# Fitting a minibinder to a 4VR domain protein

The target is a 4-vinyl reductase (4VR) domain-containing protein from Thermodesulfobium. Its binding site includes nonpolar helical surface beside an exposed strand, with charged residues nearby.

Target sequence: MKSDENVEQGIIDKIGNIDAGRPNLGLLMPVFMYRFFFISVQEKLKERFGQSEADRVLFDAGFLAGNEFCETFISAEGDVKKFLVSLQTAFKEQRLGVLQLEDMDLNSLYFEISILEDVYCSGVEHSDRFVCSMCEGFLAGIFSFYFKRIFEAKELEAWTGTNPKSTFELKPKKIKKSS

Starting 75-residue minibinder: GEKTIDELSDEMHDLHMELEAMADEGLEDSPKYIALVAEYDAKEAEQRAKYDEQEDLADDIARVFGARRHGRKNR

Computed backbone of the complex, before any changes:
Amino acid sequence: MKSDENVEQGIIDKIGNIDAGRPNLGLLMPVFMYRFFFISVQEKLKERFGQSEADRVLFDAGFLAGNEFCETFISAEGDVKKFLVSLQTAFKEQRLGVLQLEDMDLNSLYFEISILEDVYCSGVEHSDRFVCSMCEGFLAGIFSFYFKRIFEAKELEAWTGTNPKSTFELKPKKIKKSS
Amino acid sequence: GEKTIDELSDEMHDLHMELEAMADEGLEDSPKYIALVAEYDAKEAEQRAKYDEQEDLADDIARVFGARRHGRKNR
């Protein structure tokens, strides 16, 4: 099939056929190697553009991925409970972490989400506050896609040895842009 | 769709302002005034039902996930 429409392809279309490409090594890779490559990119972004701009790029990348993740793995249109259950299930099935809902208000669309054993940040000790801009973007993108409103996400608590979860606040962004 | 709680609030505000203006003109006994009061009351009932339904859903979600209800201590 050759569609004559110039449809922009998303991330999913660019992943390719993993089964065909990895017939013997399979679909999985060590978390160590995922973090190894991701952090190397993060370090070069920080080196070239500074921390603030690097965080913005990581957030935007997460947001894009979150949009497509929700579109691909979550099917719960019009049912917030089903959405949250499906999201929790998808996180565990894709080994992204164990997602928990800590606090919420449906009137304001306020949510506090924790992720245990998260693939990127869990186990990373830091003397200063650790902020996972990619994770913030990913969650914001997921919620924005589902609710059809732009969400912001802010990490409230980072993973520590004594509190082994990352906690994020999610709520709609105030409308101050294009009108 | 159905109207949201916020949309109902906006409509009720508009009705309130119209009713107040008519009351200032001494029109409380008019058929139009009485009809607008009924419309306001119907919207208020609809909004309360939607709020109750949303609260029931939120309670169910909180129970399923063991989550807190944000801002509930003022209820």
């Amino acid at each position: 099939m050759k569609s004559d429409e110039n449809v922009e392809q998303g991330i999913i279309d660019k992943i390719g056929n993993i089964d065909a490409g990895r017939p013997n090594l399979g679909l999985l890779m060590p978390v160590f190697m995922y973090r190894f490559f991701f952090i190397s990119v993060q370090e070069k972004l920080k080196e070239r553009f500074g921390q603030s701009e690097a965080d913005r790029v990581l957030f935007d990348a997460g947001f894009l991925a979150g949009n497509e993740f929700c579109e691909t793995f979550i099917s719960a249109e019009g049912d917030v409970k089903k959405f949250l259950v499906s999201l929790q299930t998808a996180f565990k099935e894709q080994r992204l972490g164990v997602l928990q809902l800590e606090d919420m208000d449906l009137n304001s669309l306020y949510f506090e989400i924790s992720i245990l054993e998260d693939v990127y940040c869990s186990g990373v000790e830091h003397s200063d506050r650790f902020v996972c801009s990619m994770c913030e973007g990913f969650l914001a993108g997921i919620f924005s896609f589902y609710f059809k409103r732009i969400f912001e996400a802010k990490e409230l608590e980072a993973w520590t040895g004594t509190n082994p979860k990352s906690t994020f606040e999610l709520k709609p962004k105030k409308i101050k842009k294009s009108s | 769709g159905e109207k949201t709680i916020d949309e109902l609030s906006d409509e009720m505000h508009d009705l309130h302002m119209e009713l107040e203006a008519m009351a200032d003109e001494g029109l409380e006994d008019s058929p139009k005034y009485i009809a607008l009061v009924a419309e306001y009351d119907a919207k208020e009932a609809e909004q309360r039902a939607k709020y109750d339904e949303q609260e029931d859903l939120a309670d169910d979600i909180a129970r399923v996930f063991g989550a807190r209800r944000h801002g509930r201590k003022n209820r």

All structures and binding effects here are computed, and only experiments could confirm them.

Initially, I61 and F65 in the binder's second helix rest against a patch around target L84. In the following loop, binder R68 and H70 form backbone hydrogen bonds along target strand E102–M104. Each round tests swaps in the binder against the incumbent, the best design so far.

## Round 1: I5F, L57S, D60E

True or false: do I5F, L57S and D60E strengthen binding?

Result: False; predicted binding is essentially unchanged, and the incumbent stays. S57 loses leucine's contact with target L106, E60 preserves the salt bridge to target K81, and position 5 remains unengaged. The binder shifts, bringing helix 1 against target K148–I150, which may offset the losses.

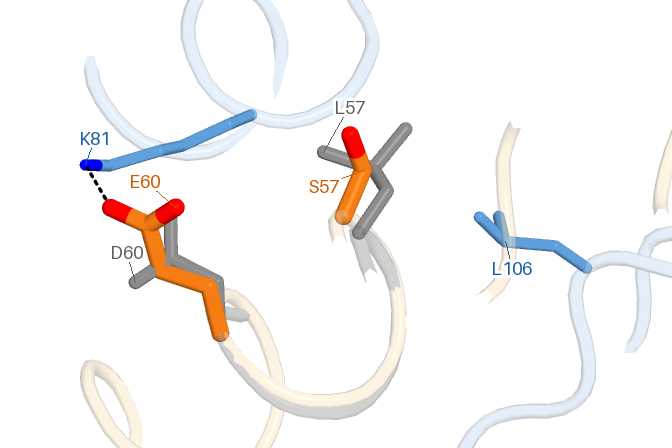
D60E and L57S, with old side chains gray, new ones orange, and target K81 and L106 blue. These views use one predicted model apiece and draw its polar contacts as dashes; only those that persist from model to model count as bonds in the text.

## Round 2: A58F, F65W, H70V

How does binding shift, if at all, with A58F, F65W and H70V?

Result: Predicted binding falls sharply. The original residues all touched the target, including M104 and L84. The variant cannot be placed reliably, so crowding by the larger rings is only a guess.

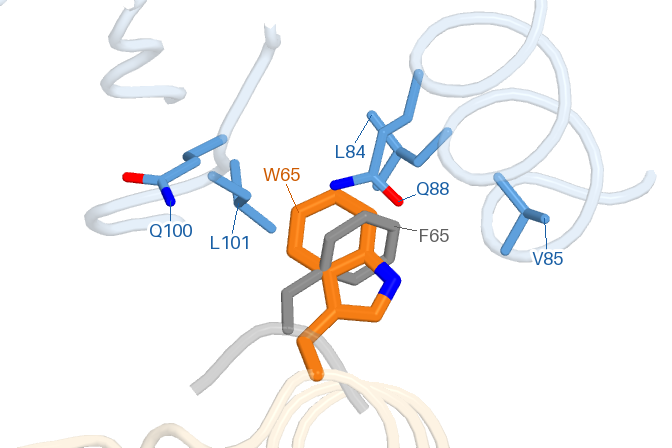
F65W, overlaid on the earlier pose, with target L84, V85, Q88 and L101.

## Round 3: L57Y, A58R, A67S

True or false: relative to the incumbent, would L57Y, A58R and A67S favor binding?

Result: False; modelled binding is about the same. In a shifted pose, Y57 and S67 use their hydroxyls to bond to the backbones of target V80 and L101, respectively. R58 loses alanine's snug fit and the salt bridge to target K81 disappears, perhaps cancelling those gains.

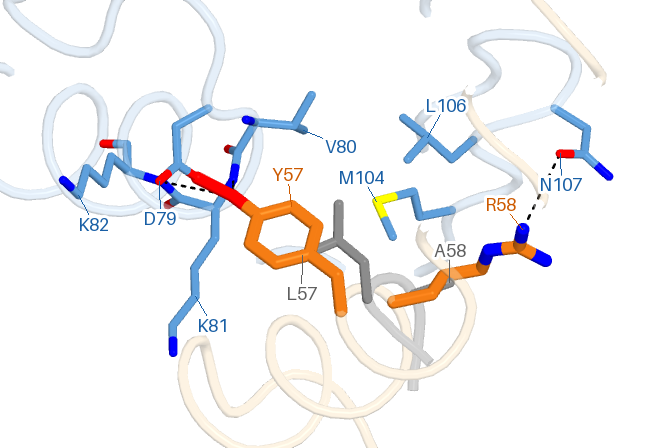
L57Y and A58R with target D79, V80, M104 and L106.

## Round 4: I61Q, A67Y, H70N

Would you keep or drop I61Q, A67Y and H70N?

Result: Either way, predicted binding is similar, so the incumbent stays. Q61 trades much of isoleucine's packing for a hydrogen bond to target V80's backbone. Y67 only grazes the strand and N70 leaves it. The shifted binder's new helix 1 contacts with target F147 and K148 may compensate.

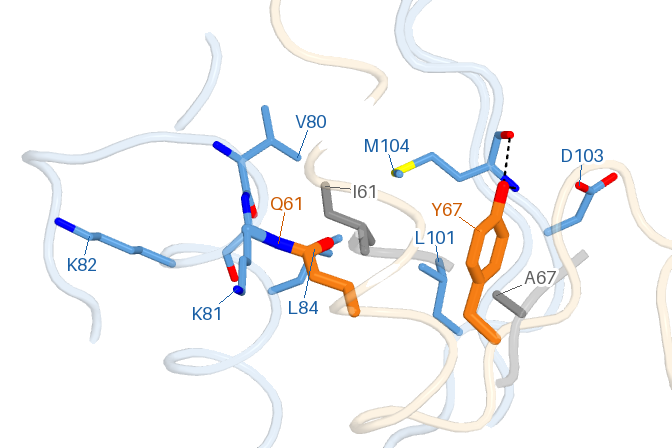
I61Q and A67Y with target V80, K81 and L101.

## Round 5: I61Q, A67G, H70R

What's the likely effect of I61Q, A67G and H70R?

Result: Likely no real change in computed binding, and nothing carries forward. All three positions lose their hold on the nonpolar patch or strand. Again the binder moves and helix 1 reaches target F147–R149, suggesting an alternative source of support.

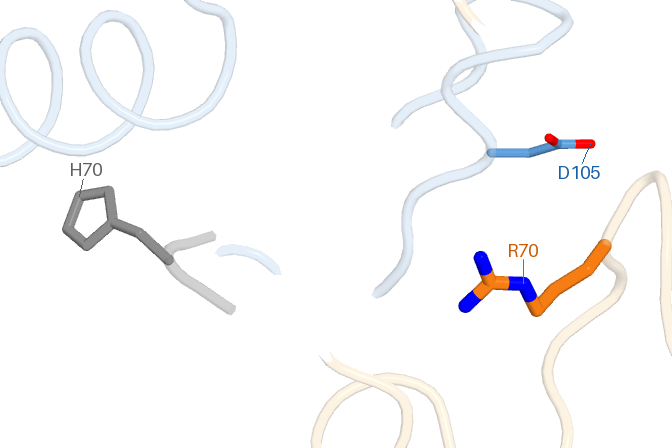
H70R near target D105, with the old binder overlaid on the new pose.

## Round 6: M12L, L57W

After M12L and L57W, does the binder attach better?

Result: Yes, it is predicted to, and it becomes the incumbent. In helix 1, L12 lies against target R149, whereas methionine had no stable partner. Position 57 moves from target L106 to D79. The new pose adds contacts with target F147, K148 and I150 while retaining the strand bonds, and holding both regions may explain the gain.

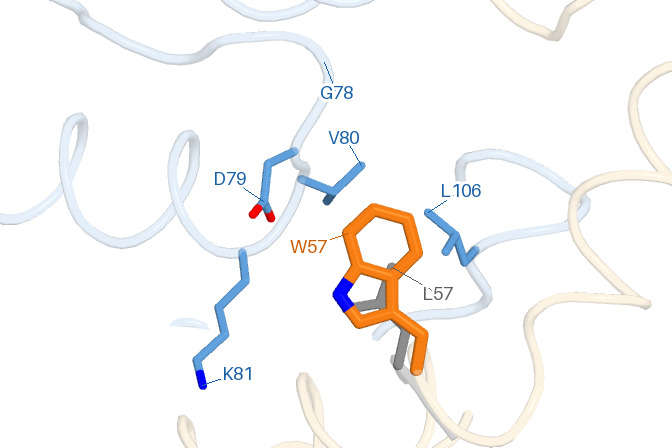
L57W with target D79, V80 and L106.

## Round 7: Q47F, D52Q, H70L

True or false: do Q47F, D52Q and H70L strengthen binding?

Result: False; predicted binding is far weaker. Binder Q47, D52 and H70 hydrogen-bonded to target R149, N107 and D103, respectively. Phenylalanine and leucine side chains cannot make such bonds, a plausible cause, although the variant's pose is too uncertain to tell.

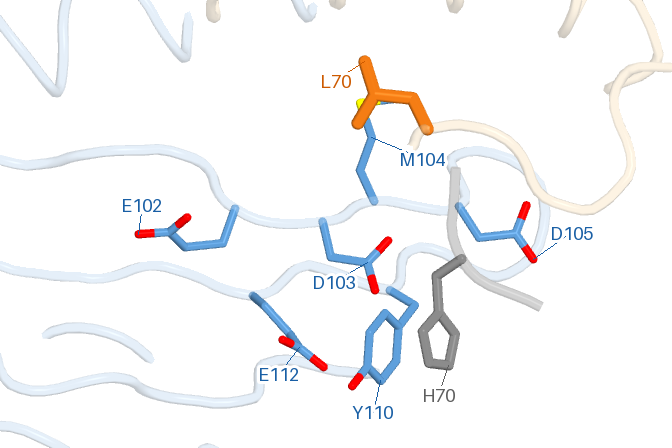
H70L, overlaid on the earlier pose, with target D103, M104 and Y110.

## Round 8: D29L, E44Q, H70L

Which way, if any, do D29L, E44Q and H70L move binding?

Result: Downward, in the prediction. Neutral Q44 in helix 2 loses the salt bridge to target R149. L70 leaves the strand, and binder R68 loses its backbone bond to target E102. Loop position 29 stays peripheral, so the other swaps seem likelier causes.

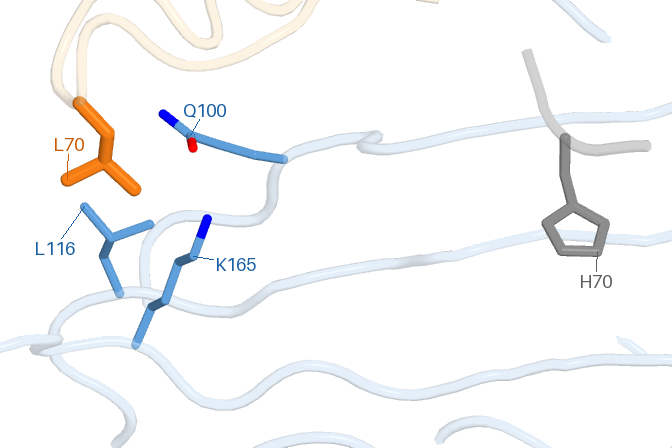
H70L near target Q100, L116 and K165, with the old binder overlaid on the new pose.

## Round 9: D10R, E28I, D60E

True or false: against the incumbent, would D10R, E28I and D60E favor binding?

Result: True; predicted binding improves, and all three carry forward. R10 and I28 give up salt bridges to target K148 and K176, while E60 keeps the one to target K81. Helix 1 gains packing against target R149 and I150, but the contacts do not clearly explain the improvement.

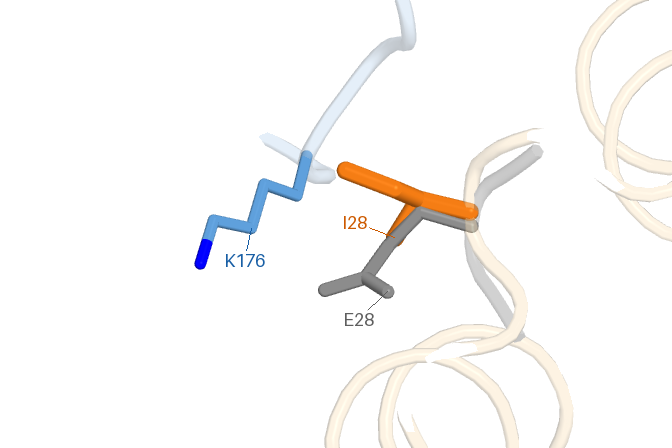
E28I with target K176.

## Round 10: D41Q, D52L, H70M

Would you keep or drop D41Q, D52L and H70M?

Result: Drop them; modelled binding suffers badly. On helix 2, Q41 loses the salt bridge to target K177 and L52 the hydrogen bond to target N107. M70 releases the strand. These polar losses probably outweigh the packing gained elsewhere.

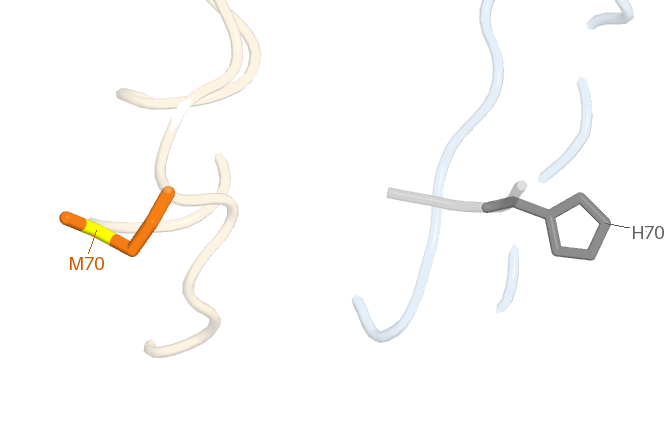
H70M, with the old binder overlaid on the new pose and no target residue nearby.

## Round 11: R10S, F65W, R72K

What's the likely effect of R10S, F65W and R72K?

Result: Likely a loss in predicted binding. Positions 10 and 72 remain marginal. The larger W65 reaches target L99 and I113 and bonds to target L84's backbone, but helix 2 loses contacts with target V80, L106 and N107. Accommodating tryptophan may unsettle its neighbours.

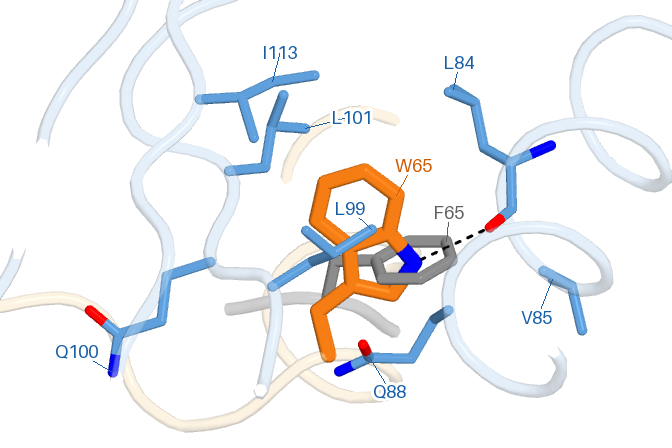
F65W near target L84, Q88, L99 and I113, with the old binder overlaid on the new pose.

## Round 12: V37L, H70F

Do V37L and H70F help the binder attach?

Result: No, it is predicted to attach less well. L37 in helix 2 keeps valine's contact with target I175 but loses target K177. F70 leaves the strand, suggesting that a ring without histidine's polar nitrogens is a poor partner for target D103.

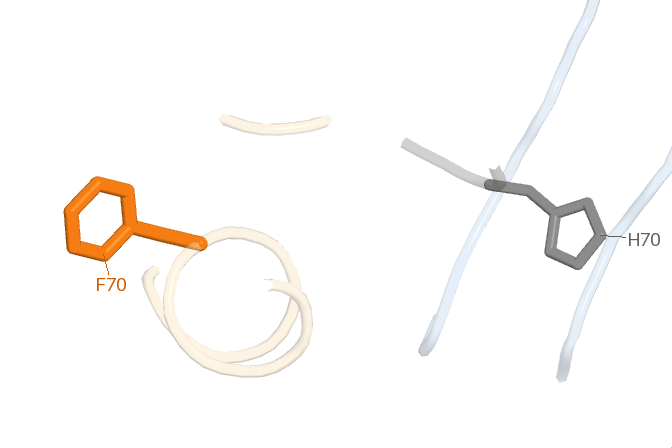
H70F, with the old binder overlaid on the new pose and no target residue nearby.

## Round 13: S9G, H13R, W57L

True or false: do S9G, H13R and W57L strengthen binding?

Result: True; predicted binding improves greatly, giving a new incumbent. G9 loses serine's bond to target F147's backbone, R13 lies against target K148 and I150 as histidine did, and L57 only brushes target D79. Meanwhile, binder Y51, E60 and F65 gain packing against target F147, K81 and Q88, respectively. Smaller residues may let helix 2 settle, but no swap can be credited alone.

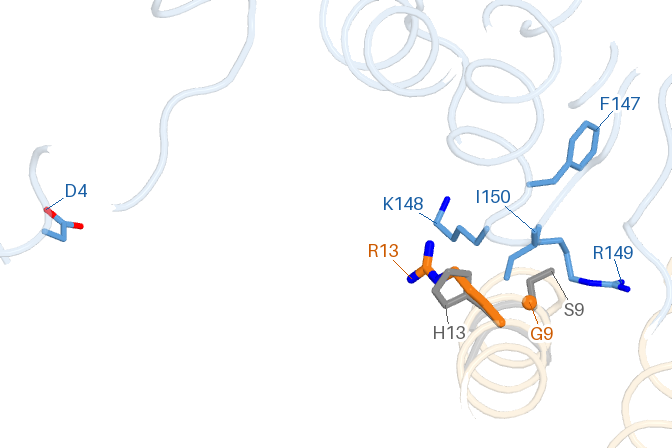
S9G and H13R with target F147, K148, R149 and I150.

## Round 14: E20N, A23L

How does binding shift, if at all, with E20N and A23L?

Result: The prediction hardly moves, so the incumbent stays. On helix 1, N20 loses the salt bridge to target K173, while the longer L23 reaches target K176. Added packing may balance the lost charge pair.

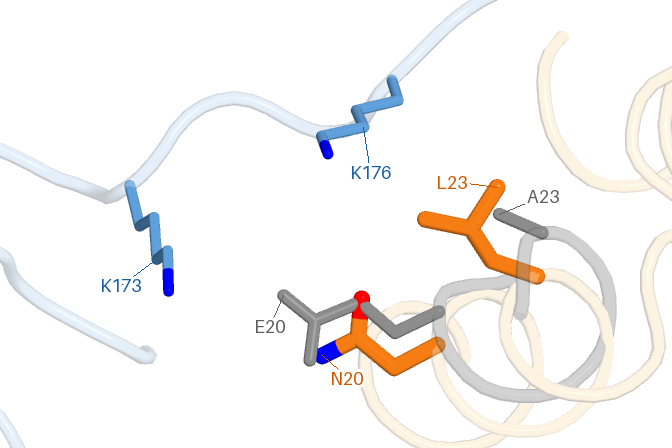
A23L and E20N with target K173 and K176.

## Round 15: Y40R, R72Q

True or false: compared with the incumbent, would Y40R and R72Q favor binding?

Result: False; they strongly disfavor predicted binding. Y40 in helix 2 hydrogen-bonded to target R149 and leaned on target I175. R40 does neither, possibly repelled by this positive surface. The pose shifts and helix 1 loses contacts. Position 72 was already marginal, making it the less likely cause.

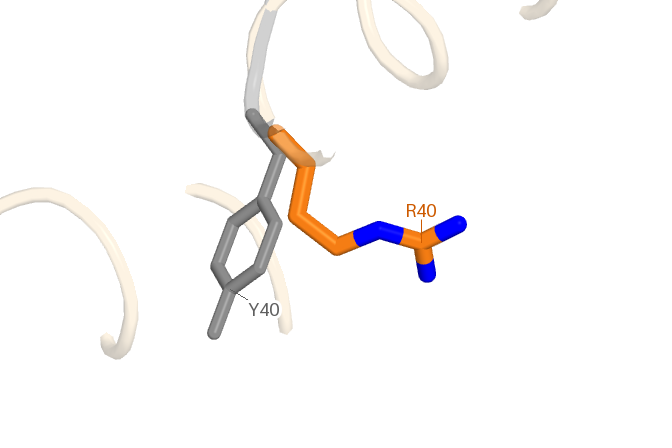
Y40R, with the old binder overlaid on the new pose and no target residue nearby.

## Round 16: L12F, A67L, R68K

Would you keep or drop L12F, A67L and R68K?

Result: Drop them; computed binding is far worse. F12 and L67 retain their partners, but K68 loses arginine's backbone bonds and its salt bridges to target D103 and E112. Binder H70 also loses contacts with target D103. Positive charge alone may not replace arginine's broad hydrogen-bonding tip.

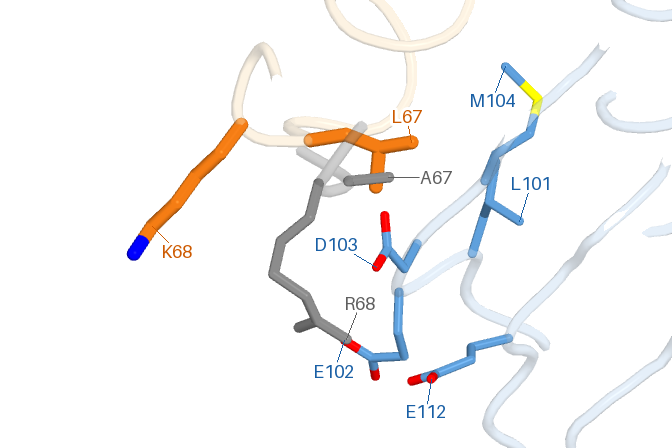
A67L and R68K with target L101–M104 and E112.

## Round 17: D29T, D41E

What's the likely effect of D29T and D41E?

Result: Likely no real change in modelled binding, and the incumbent stays. Position 29 still skims target S178. E41 preserves the salt bridge to target K177, suggesting that either acid serves.

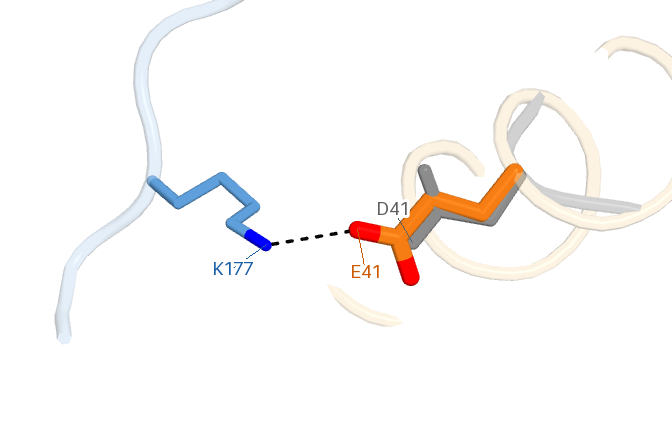
D41E with target K177.

## Round 18: L12W, R48T, Y51I

After L12W, R48T and Y51I, does the binder attach better?

Result: No, predicted attachment is far weaker. W12 adds contact with target K148, but on helix 2, T48 loses target N107 and S108, and I51 loses target N107 and F147. The shorter side chains probably cannot span the gap.

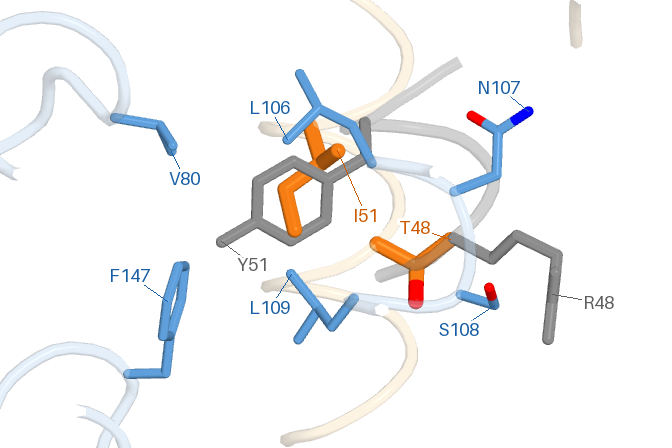
Y51I and R48T with target L106–L109 and F147.

## The final design

The overall best comes from round 13 and is predicted to bind far better than the start. It carries S9G, D10R, M12L, H13R, E28I and D60E, with position 57 back to leucine.

Final sequence: GEKTIDELGRELRDLHMELEAMADEGLIDSPKYIALVAEYDAKEAEQRAKYDEQEDLADEIARVFGARRHGRKNR

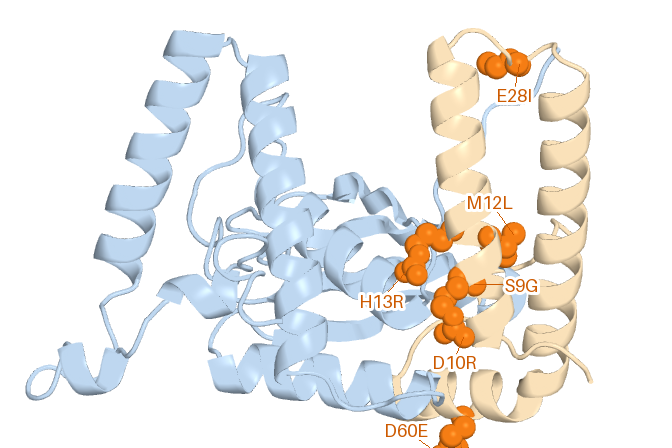
The final complex, with target pale blue, binder pale orange, and side chains differing from the start as orange spheres.

## What this target wants

The predictions favor holding the target's strand, nonpolar patch and positive loops together. Because swaps came in groups, individual preferences are inferences.

At the strand, they favor binder R68 and H70, whose side chains complement target D103. Every nonpolar replacement of H70 came in a losing variant, while asparagine and arginine broke even in shifted poses. The patch suits nonpolar binder I61 and F65, with an acid at 60 for target K81.

Around target N107, the favored binder residues are long R48, aromatic Y51 and hydrogen-bonding D52. The positive loops suit packing from binder positions 12, 13, 16 and 37, tyrosine at 40, and acids at 41 and 44.

The predictions argue against neutralizing those two acids, shortening 48 and 51, or introducing R40, W65 or K68. They favor new contacts most when the rest of the interface stays seated.